Interviewer: This site on an AlpA-family transcriptional regulator from Alphaproteobacteria puts an exposed tryptophan beside two arginines and an aspartate, so a binder must cover a greasy patch while accommodating both charges. Ours is an antibody Fv, numbered sequentially along each chain.

The target is: MTNIDTLLNAKESAKILQISAPTFWRRVADGTIPPAVKIGNLSRWPQSEILEVIEKAKAQRNVGAH

The starting design is: VH: EVQLVQSGAEVKKPGESLKISCKGSGYDFAKHRTGWVRQMPGKGLEWMGYINLKENLIRYSEKFKVQVTISADKSISTAYLQWSSLKASDTAMYYCARISIILDFIIYIDVWGQGTLVTVSS VL: DIVMTQTPLSLSVTPGQPASISCRSSQSLLTDLGYNMLHWYLQKPGQSPQLLIYEASNRASGVPDRFSGSGSGTDFTLKISRVEAEDVGVYYCMQALQFPQTFGQGTKVEIK

Predicted complex (target, then binder):
């Protein structure tokens, strides 16, 4: 059985991350949030990749970086 | 008065190492991101990567990820680009760039260094 | 990566005549905040690039009003209403939407 990864727009993605729209786009621009996949001309983010941003942040907390 | 001043032109042989520098002045160097842009002879501009000292973050374009190392020294307001083993294909002009932001998310390059010409030939 | 395609790649213009450069992106650069993440840079002969237009249509400080940018989404245009000798160089569009930022191939503008 294959799980279909839900494709999110910017607003939905920002809501999951609990950040503002400007912050979301800043993090896309700096590479912290992965680049959108192209669906036609639309920017979409797989939900799994948005959730991975959270997992990477949790892992960073444990390493003590910065 | 805001300036990025790069180290001088380099002529090297394949296999040699090289570290070029970019010194920022007239602004708070540690509060801005500093990027590197390559321009191969007769070609366009390619984004290599950047360093963000405020967040201790270095990002590389996939093409350059294993080719170069980006670093900085806050105490002398200097960013670096270095190769452990140069190839002839590394012959290019290299610019450092100050990255600025407006409206909290619109990034752009507002100041460029003068460029460092690196020539790698046998 | 977002591919940026410029046309034409070369222009030869009589002084005082208009010039127009097209830039097309492989995906929309329009954010849900209503901003187009597209900038234009000019590299004059022997010089570093310099910012010309930011966010599709805003002239950078000190840029003459003969330069104008327009467009949205995937199609953008830079116009020079009357080309002067100091406008010679290579014009690049750059997308600022997502990492890695990418440039168009450049459009070389010459005086004939």
């Amino acid at each position: 059985m294959t799980n279909i990864d839900t494709l999110l727009n910017a607003k939905e993605s920002a809501k999951i991350l609990q950040i503002s729209a400007p912050t979301f786009w800043r993090r896309v621009a700096d590479g912290t949030i992965p680049p959108a996949v192209k669906i036609g001309n639309l920017s979409r983010w797989p939900q799994s990749e948005i959730l991975e941003v959270i997992e990477k942040a949790k892992a960073q907390r444990n390493v003590g970086a910065h | 008065e805001v300036q990025l001043v790069q180290s001088g032109a380099e002529v090297k042989k394949p296999g040699e190492s090289l570290k070029i520098s970019c010194k920022g002045s007239g602004y708070d160097f540690a509060k801005h991101r500093t990027g590197w842009v390559r321009q191969m002879p007769g070609k366009g501009l390619e984004w290599m990567g950047y360093i963000n000292l405020k967040e201790n973050l270095i990002r590389y374009s996939e093409k350059f990820k294993v080719q170069v190392t980006i670093s900085a020294d806050k105490s002398i307001s200097t960013a670096y680009l270095q190769w452990s083993s140069l190839k002839a294909s590394d012959t290019a002009m290299y610019y450092c760039a100050r990255i600025s932001i407006i409206l909290d998310f619109i990034i752009y390059i507002d100041v460029w260094g003068q460029g460092t010409l690196v020539t790698v030939s046998s | 990566d977002i591919v940026m395609t410029q046309t034409p790649l070369s222009l030869s213009v009589t002084p005082g005549q208009p010039a127009s450069i097209s830039c097309r992106s492989s995906q929309s650069l329009l954010t849900d905040l209503g901003y187009n993440m597209l900038h234009w840079y000019l590299q004059k002969p022997g010089q570093s690039p310099q910012l010309l237009i930011y966010e599709a249509s805003n002239r950078a400080s000190g840029v003459p009003d003969r330069f104008s940018g327009s467009g949205s989404g995937t199609d953008f245009t830079l116009k020079i209403s009357r080309v002067e000798a100091e406008d010679v160089g290579v014009y690049y569009c750059m997308q600022a939407l997502q990492f890695p930022q990418t440039f168009g191939q450049g459009t070389k503008v010459e005086i004939k």

Designer: The heavy chain faces target Arg26, Arg27 and Asp30, and both chains meet around target Trp25. All structures and binding effects here are computed predictions, not measurements.

Interviewer: Assume we change heavy-chain Arg33 to Tyr. The arginine forms a salt bridge with target Asp30 but lies near the like-charged target Arg27. Is binding predicted to drop?

Designer: Yes, it's predicted to drop steeply. No reliable pose emerges, so the lost salt bridge is only a possible cause.

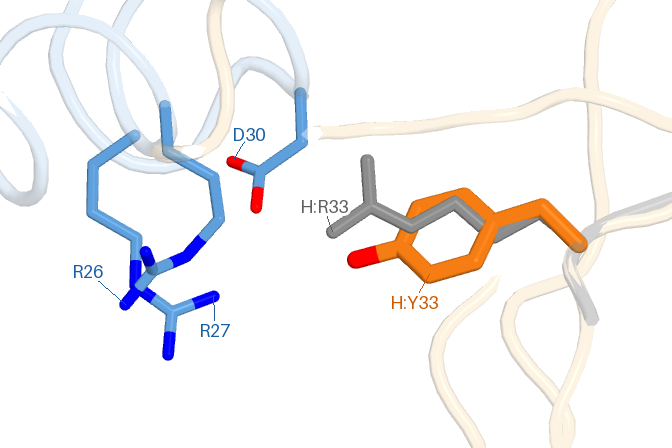
Heavy-chain Arg33 to Tyr is overlaid on the earlier pose, with the old side chain gray, the new one orange, and target Arg26, Arg27 and Asp30 blue. Throughout, dashed lines are the polar contacts of just the one model drawn; some don't hold up in repeat predictions, and the text doesn't count them.

Interviewer: What is expected from heavy-chain Arg33 to Lys, which keeps a positive charge for target Asp30?

Designer: Binding is likely much impaired, and the pose is uncertain. Charge alone seems insufficient, perhaps because lysine lacks arginine's reach and hydrogen-bonding geometry.

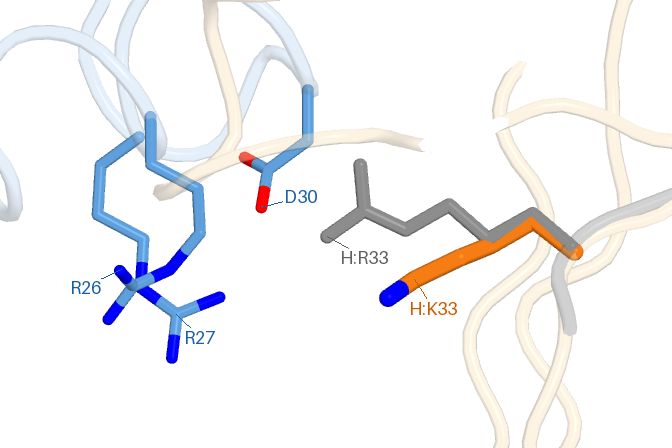
Heavy-chain Arg33 to Lys is overlaid on the earlier pose near target Arg26, Arg27 and Asp30.

Interviewer: Heavy-chain Asp104 makes a salt bridge and a backbone hydrogen bond with target Arg26, while light-chain Gln101 bonds to target Ala29's backbone. Will the target be bound less tightly after changing both to Tyr?

Designer: Yes, far less tightly in the prediction, with no dependable pose. Either ring might crowd a polar contact, but their effects can't be separated.

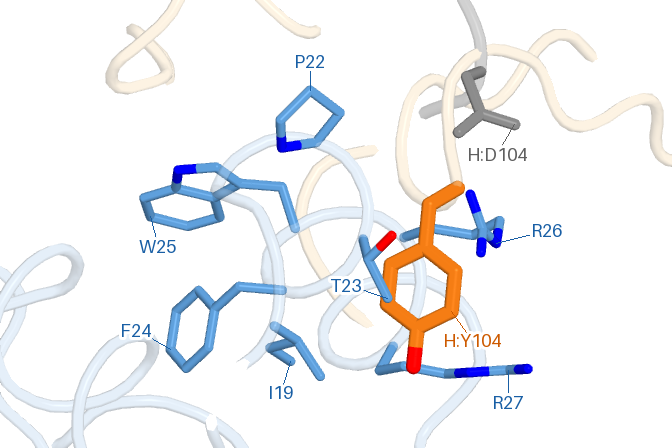
Heavy-chain Asp104 to Tyr is overlaid on the earlier pose near target Pro22, Thr23 and Arg26.

Interviewer: Light-chain Leu33 rests against target Ala21 and Pro22. Does Leu33 to Phe affect binding at all?

Designer: Yes, it greatly weakens predicted binding. The new contacts are uncertain, though a rigid ring may fit poorly against this end of the helix.

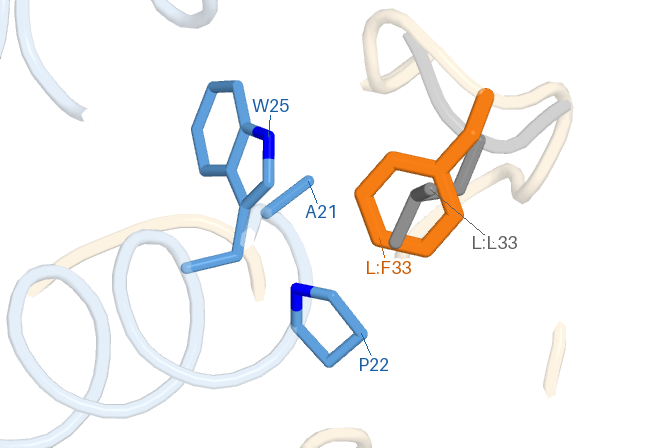
Light-chain Leu33 to Phe is shown with target Ala21, Pro22 and Trp25.

Interviewer: Suppose we change light-chain Ala96, which just grazes target Ala29, to His. Does predicted binding fall?

Designer: Yes, it's predicted to fall sharply, without a trustworthy pose. There may be room for only a small residue. The starting sequence remains our working design.

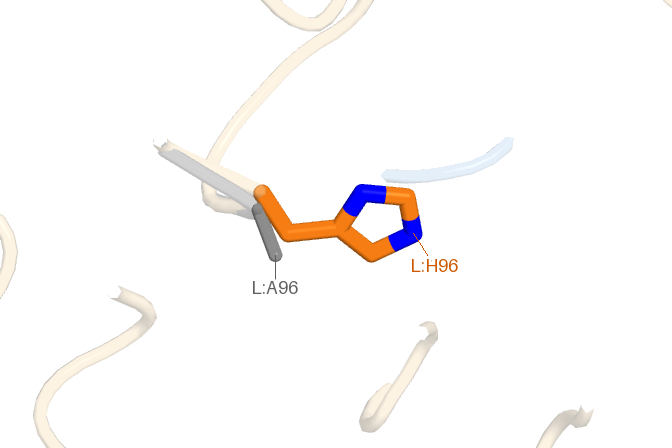
Light-chain Ala96 to His is overlaid on the earlier pose, with no target residue close enough to draw.

Interviewer: Take heavy-chain Tyr50 to His with light-chain Thr31 to Val. The tyrosine touches target Asp30 and bonds to its backbone, and the threonine touches target Trp25. What's the expected outcome?

Designer: Binding is likely improved, and both changes carry forward. His50 still touches target Asp30, here without the hydrogen bond, and Val31 meets target Trp25. Heavy-chain Arg33 also no longer sits near target Arg27. Less repulsion or a greasier partner for the tryptophan could help, but neither change is tested alone.

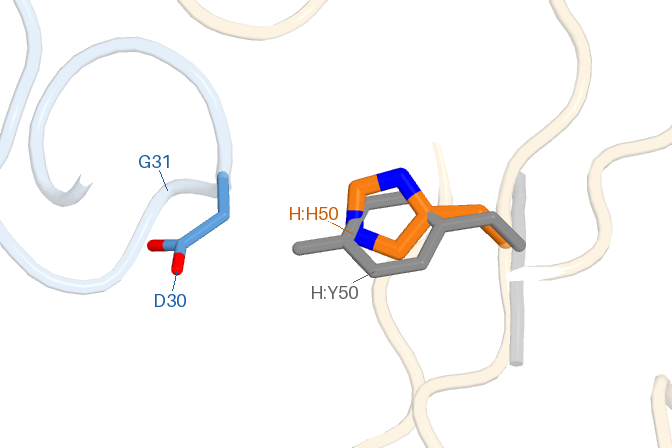
Heavy-chain Tyr50 to His is shown with target Asp30 and Gly31.

Interviewer: Heavy-chain Arg33 now only brushes target Ala29 and Asp30. Will the target be held less tightly after Arg33 to Tyr in this setting?

Designer: No, it's predicted to be held more tightly, so Tyr33 joins the working design. It lies against target Asp30 and hydrogen-bonds to it. The same change fares badly in the starting design; plausibly the smaller heavy-chain His50 makes room, and there is no longer a salt bridge to sacrifice.

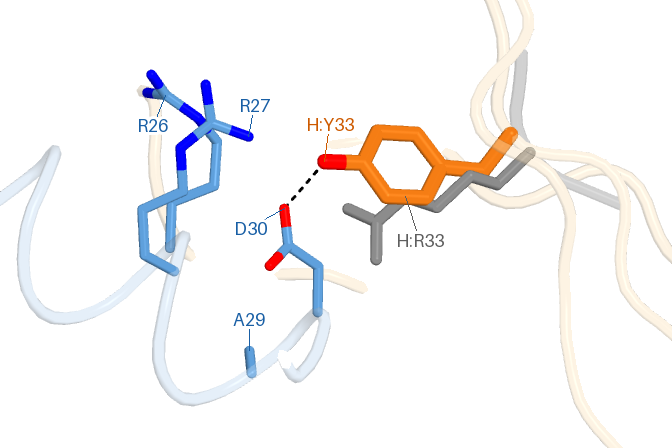
Heavy-chain Arg33 to Tyr is shown with target Arg26, Arg27, Ala29 and Asp30.

Interviewer: Light-chain Asp32 hydrogen-bonds to target Trp25, and light-chain Leu97 leans on it. Does Asp32 to Gln with Leu97 to Ile make any difference?

Designer: Yes, modelled binding is much weaker, with no convincing pose. Either change could disturb the tryptophan's surroundings, one through charge and length, the other through branching.

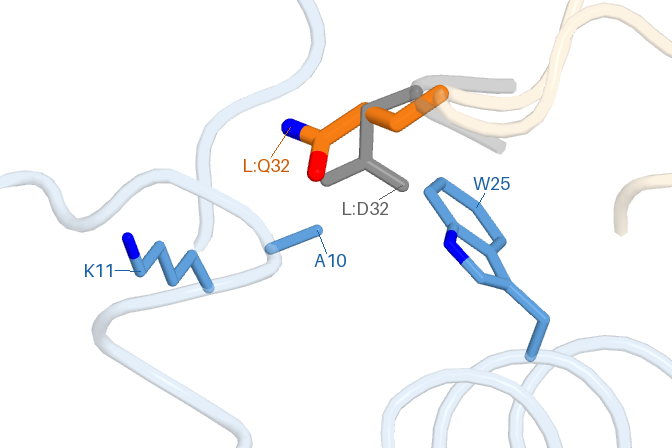
Light-chain Asp32 to Gln is overlaid on the earlier pose near target Ala10, Lys11 and Trp25.

Interviewer: Assume heavy-chain Asn52, in marginal contact with target Arg27, becomes His. Is binding predicted to drop?

Designer: No, it's predicted to rise, and the change stays. His52 has no steady target contact, but heavy-chain Leu57 now meets target Asp30. The benefit may be indirect, through the shape of their shared loop.

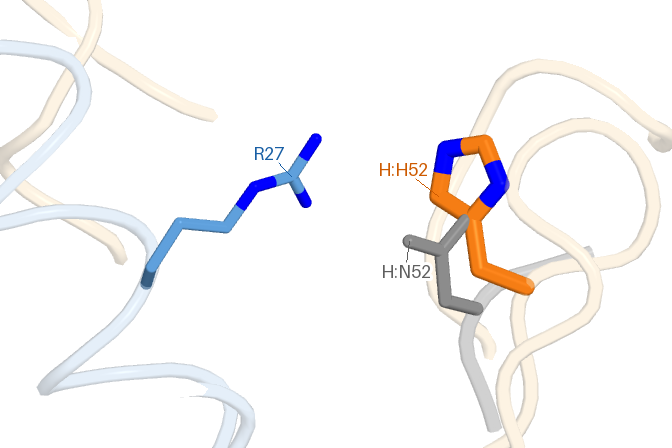
Heavy-chain Asn52 to His is shown with target Arg27.

Interviewer: How should heavy-chain Tyr33 to Ile compare with the working design? The tyrosine supplies packing and a hydrogen bond to target Asp30.

Designer: Binding is likely far poorer. Ile33 scarcely reaches that aspartate. The light chain gains hydrogen bonds elsewhere but loses some packing against target Trp25 and Asp30. A short nonpolar residue apparently can't replace tyrosine's reach and hydroxyl.

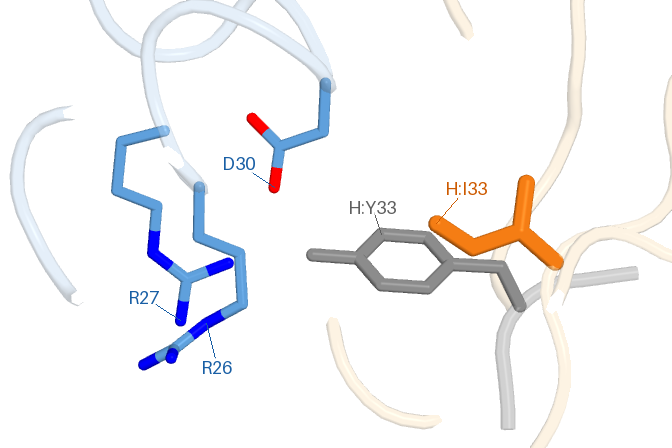
Heavy-chain Tyr33 to Ile is shown with target Arg26, Arg27 and Asp30.

Interviewer: Will binding be looser after heavy-chain Asp104 to Trp, replacing the salt-bridge partner of target Arg26?

Designer: Yes, much looser by prediction. Without a reliable pose, I can't tell whether lost charge or added bulk matters more.

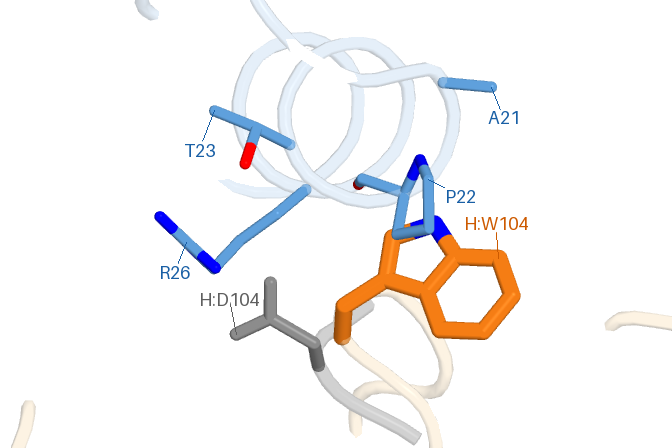
Heavy-chain Asp104 to Trp is overlaid on the earlier pose near target Ala21, Pro22, Thr23 and Arg26.

Interviewer: Heavy-chain Tyr33 bonds to target Asp30, and heavy-chain Asp104 to target Arg26. Does Tyr33 to Arg with Asp104 to Leu do anything?

Designer: Yes, it greatly weakens computed binding and leaves the pose unresolved. It undoes a favorable change and puts a hydrophobic residue beside a charge, and either could be responsible.

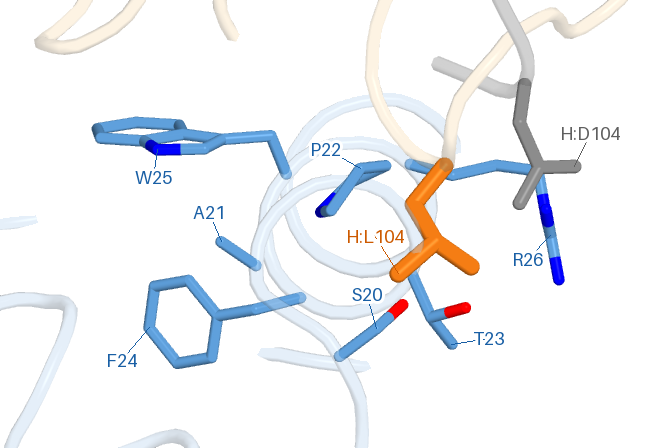
Heavy-chain Asp104 to Leu is overlaid on the earlier pose near target Pro22, Trp25 and Arg26.

Interviewer: Suppose heavy-chain Ile101 and Ile107, touching target Arg26 and Ala29 respectively, both become Leu. Is binding predicted to decline?

Designer: No, it's predicted to rise, and both enter the working design. Those contacts persist, and Leu107 also reaches target Asp30. Target Arg26 gives up its bonds to heavy-chain Asp104 and pairs with heavy-chain Glu55. Leucine's shape may fit better at either position, and the Asp104 salt bridge appears replaceable.

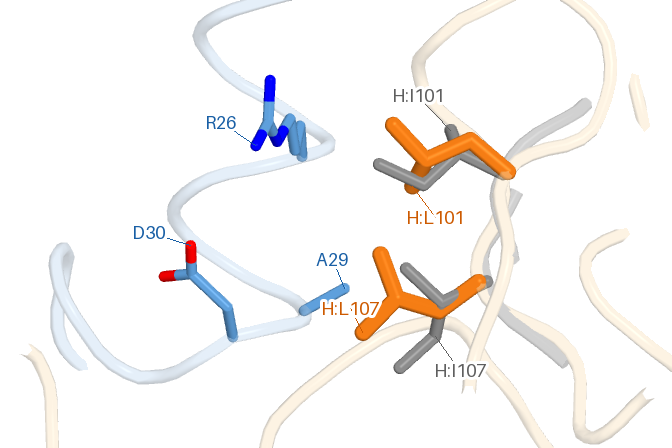
Heavy-chain Ile101 to Leu and Ile107 to Leu are shown with target Arg26, Ala29 and Asp30.

Interviewer: What's expected from heavy-chain Leu101 to Ser, where the leucine lies against target Arg26?

Designer: Binding is likely comparable, so Leu101 stays. Serine makes no lasting target contact and heavy-chain Leu107 leaves target Asp30, but heavy-chain Asp104 regains both bonds to target Arg26. These shifts may cancel.

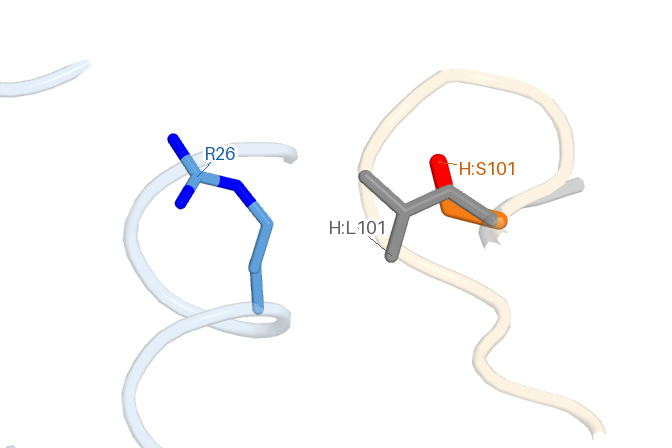
Heavy-chain Leu101 to Ser is shown with target Arg26.

Interviewer: Light-chain Gln98 sits against target Pro35. Will the target be bound less tightly after Gln98 to Asp?

Designer: Yes, far less tightly, as modelled. Asp98 keeps that contact, but neighboring light-chain Phe99 loses its backbone hydrogen bond with target Val28. A shorter, charged side chain may unsettle this loop, outweighing a backbone bond regained between heavy-chain Asp104 and target Arg26.

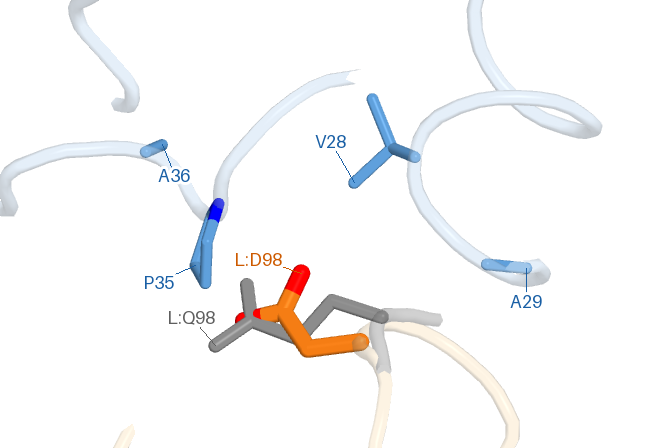
Light-chain Gln98 to Asp is shown with target Val28, Ala29, Pro35 and Ala36.

Interviewer: Heavy-chain Tyr33 bonds to target Asp30, while heavy-chain Arg59 touches target Gly31 and bonds to its backbone. Does Tyr33 to Lys with Arg59 to Ser alter binding?

Designer: Yes, predicted binding weakens greatly, although Lys33 forms a salt bridge with target Asp30 and Ser59 bonds to that residue's backbone. Repulsion may contribute: Lys33 is near target Arg27, and heavy-chain Glu55 loses target Arg26 and sits close to target Asp30. This trial can't divide the blame between the changes.

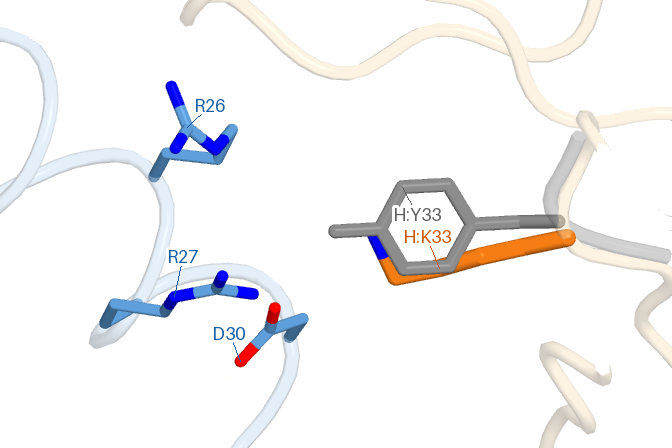
Heavy-chain Tyr33 to Lys is shown with target Arg26, Arg27 and Asp30.

Interviewer: Assume we change heavy-chain Phe105, which spans target Pro22, Trp25 and Arg26, to Arg. Is a drop predicted?

Designer: Yes, binding is predicted to drop substantially. Of those three, Arg105 touches only Pro22. The patch probably suits a flat, nonpolar ring better than a flexible cation.

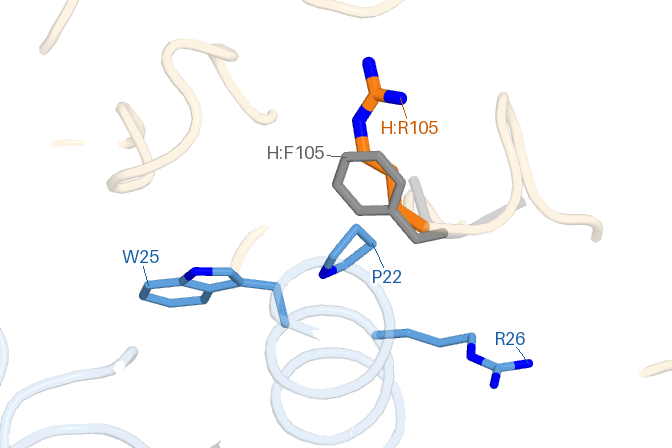
Heavy-chain Phe105 to Arg is shown with target Pro22, Trp25 and Arg26.

Interviewer: Heavy-chain Asn56 skims target Gln60, and light-chain Leu97 contacts target Trp25. What's the expected result of Asn56 to Asp with Leu97 to Phe?

Designer: Binding is likely about the same, so neither is kept. Asp56 remains peripheral, Phe97 touches target Trp25 and Ser43, and the light chain gains hydrogen bonds to target Ala36 and Lys38. The contacts don't explain why no gain follows.

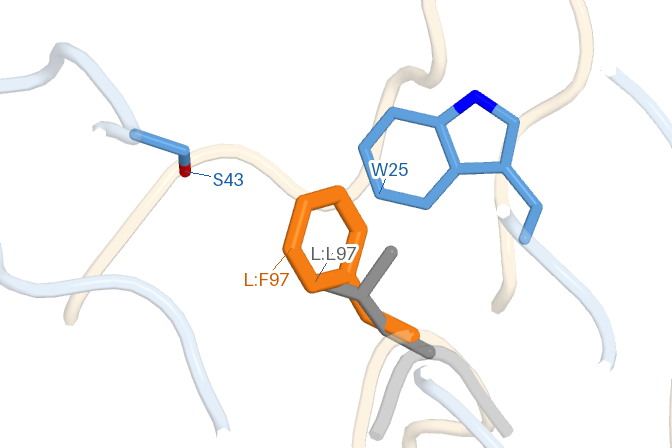
Light-chain Leu97 to Phe is shown with target Trp25 and Ser43.

Interviewer: Which design comes out best overall?

Designer: The one combining heavy-chain Arg33 to Tyr, Tyr50 to His, Asn52 to His, Ile101 to Leu and Ile107 to Leu with light-chain Thr31 to Val. It is predicted to bind far better than the start, with a confidently modelled interface.

Its sequence is: VH: EVQLVQSGAEVKKPGESLKISCKGSGYDFAKHYTGWVRQMPGKGLEWMGHIHLKENLIRYSEKFKVQVTISADKSISTAYLQWSSLKASDTAMYYCARISLILDFILYIDVWGQGTLVTVSS VL: DIVMTQTPLSLSVTPGQPASISCRSSQSLLVDLGYNMLHWYLQKPGQSPQLLIYEASNRASGVPDRFSGSGSGTDFTLKISRVEAEDVGVYYCMQALQFPQTFGQGTKVEIK

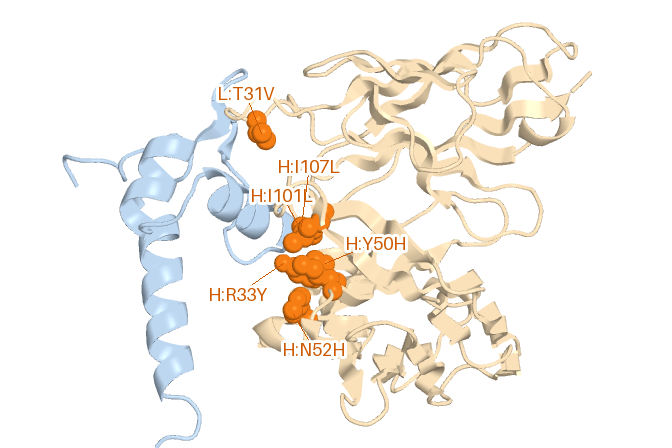
The final complex shows the target in pale blue and the binder in pale orange, with side chains that differ from the start as orange spheres.

Interviewer: So what does this target want from a binder?

Designer: Around target Pro22 and Trp25, the predictions favor fitted nonpolar cover from heavy-chain Phe105 and light-chain Val31, Leu33 and Leu97, with light-chain Asp32 as a hydrogen-bond partner. Around target Asp30, they favor heavy-chain Tyr33 in the company of His50, Leu57 and Leu107. Acidic heavy-chain Glu55 answers the target's arginines, while heavy-chain Arg59 and light-chain Phe99 and Gln101 hold its backbone. Heavy-chain position 101 is more forgiving.

On the heavy chain, the predictions disfavor lysine or isoleucine at 33, bulky hydrophobic residues at 104 and arginine at 105. On the light chain, they disfavor rings at 33 and 96 and aspartate at 98. They also suggest judging each side chain with its neighbors, since heavy-chain Tyr33 helps only after other positions change.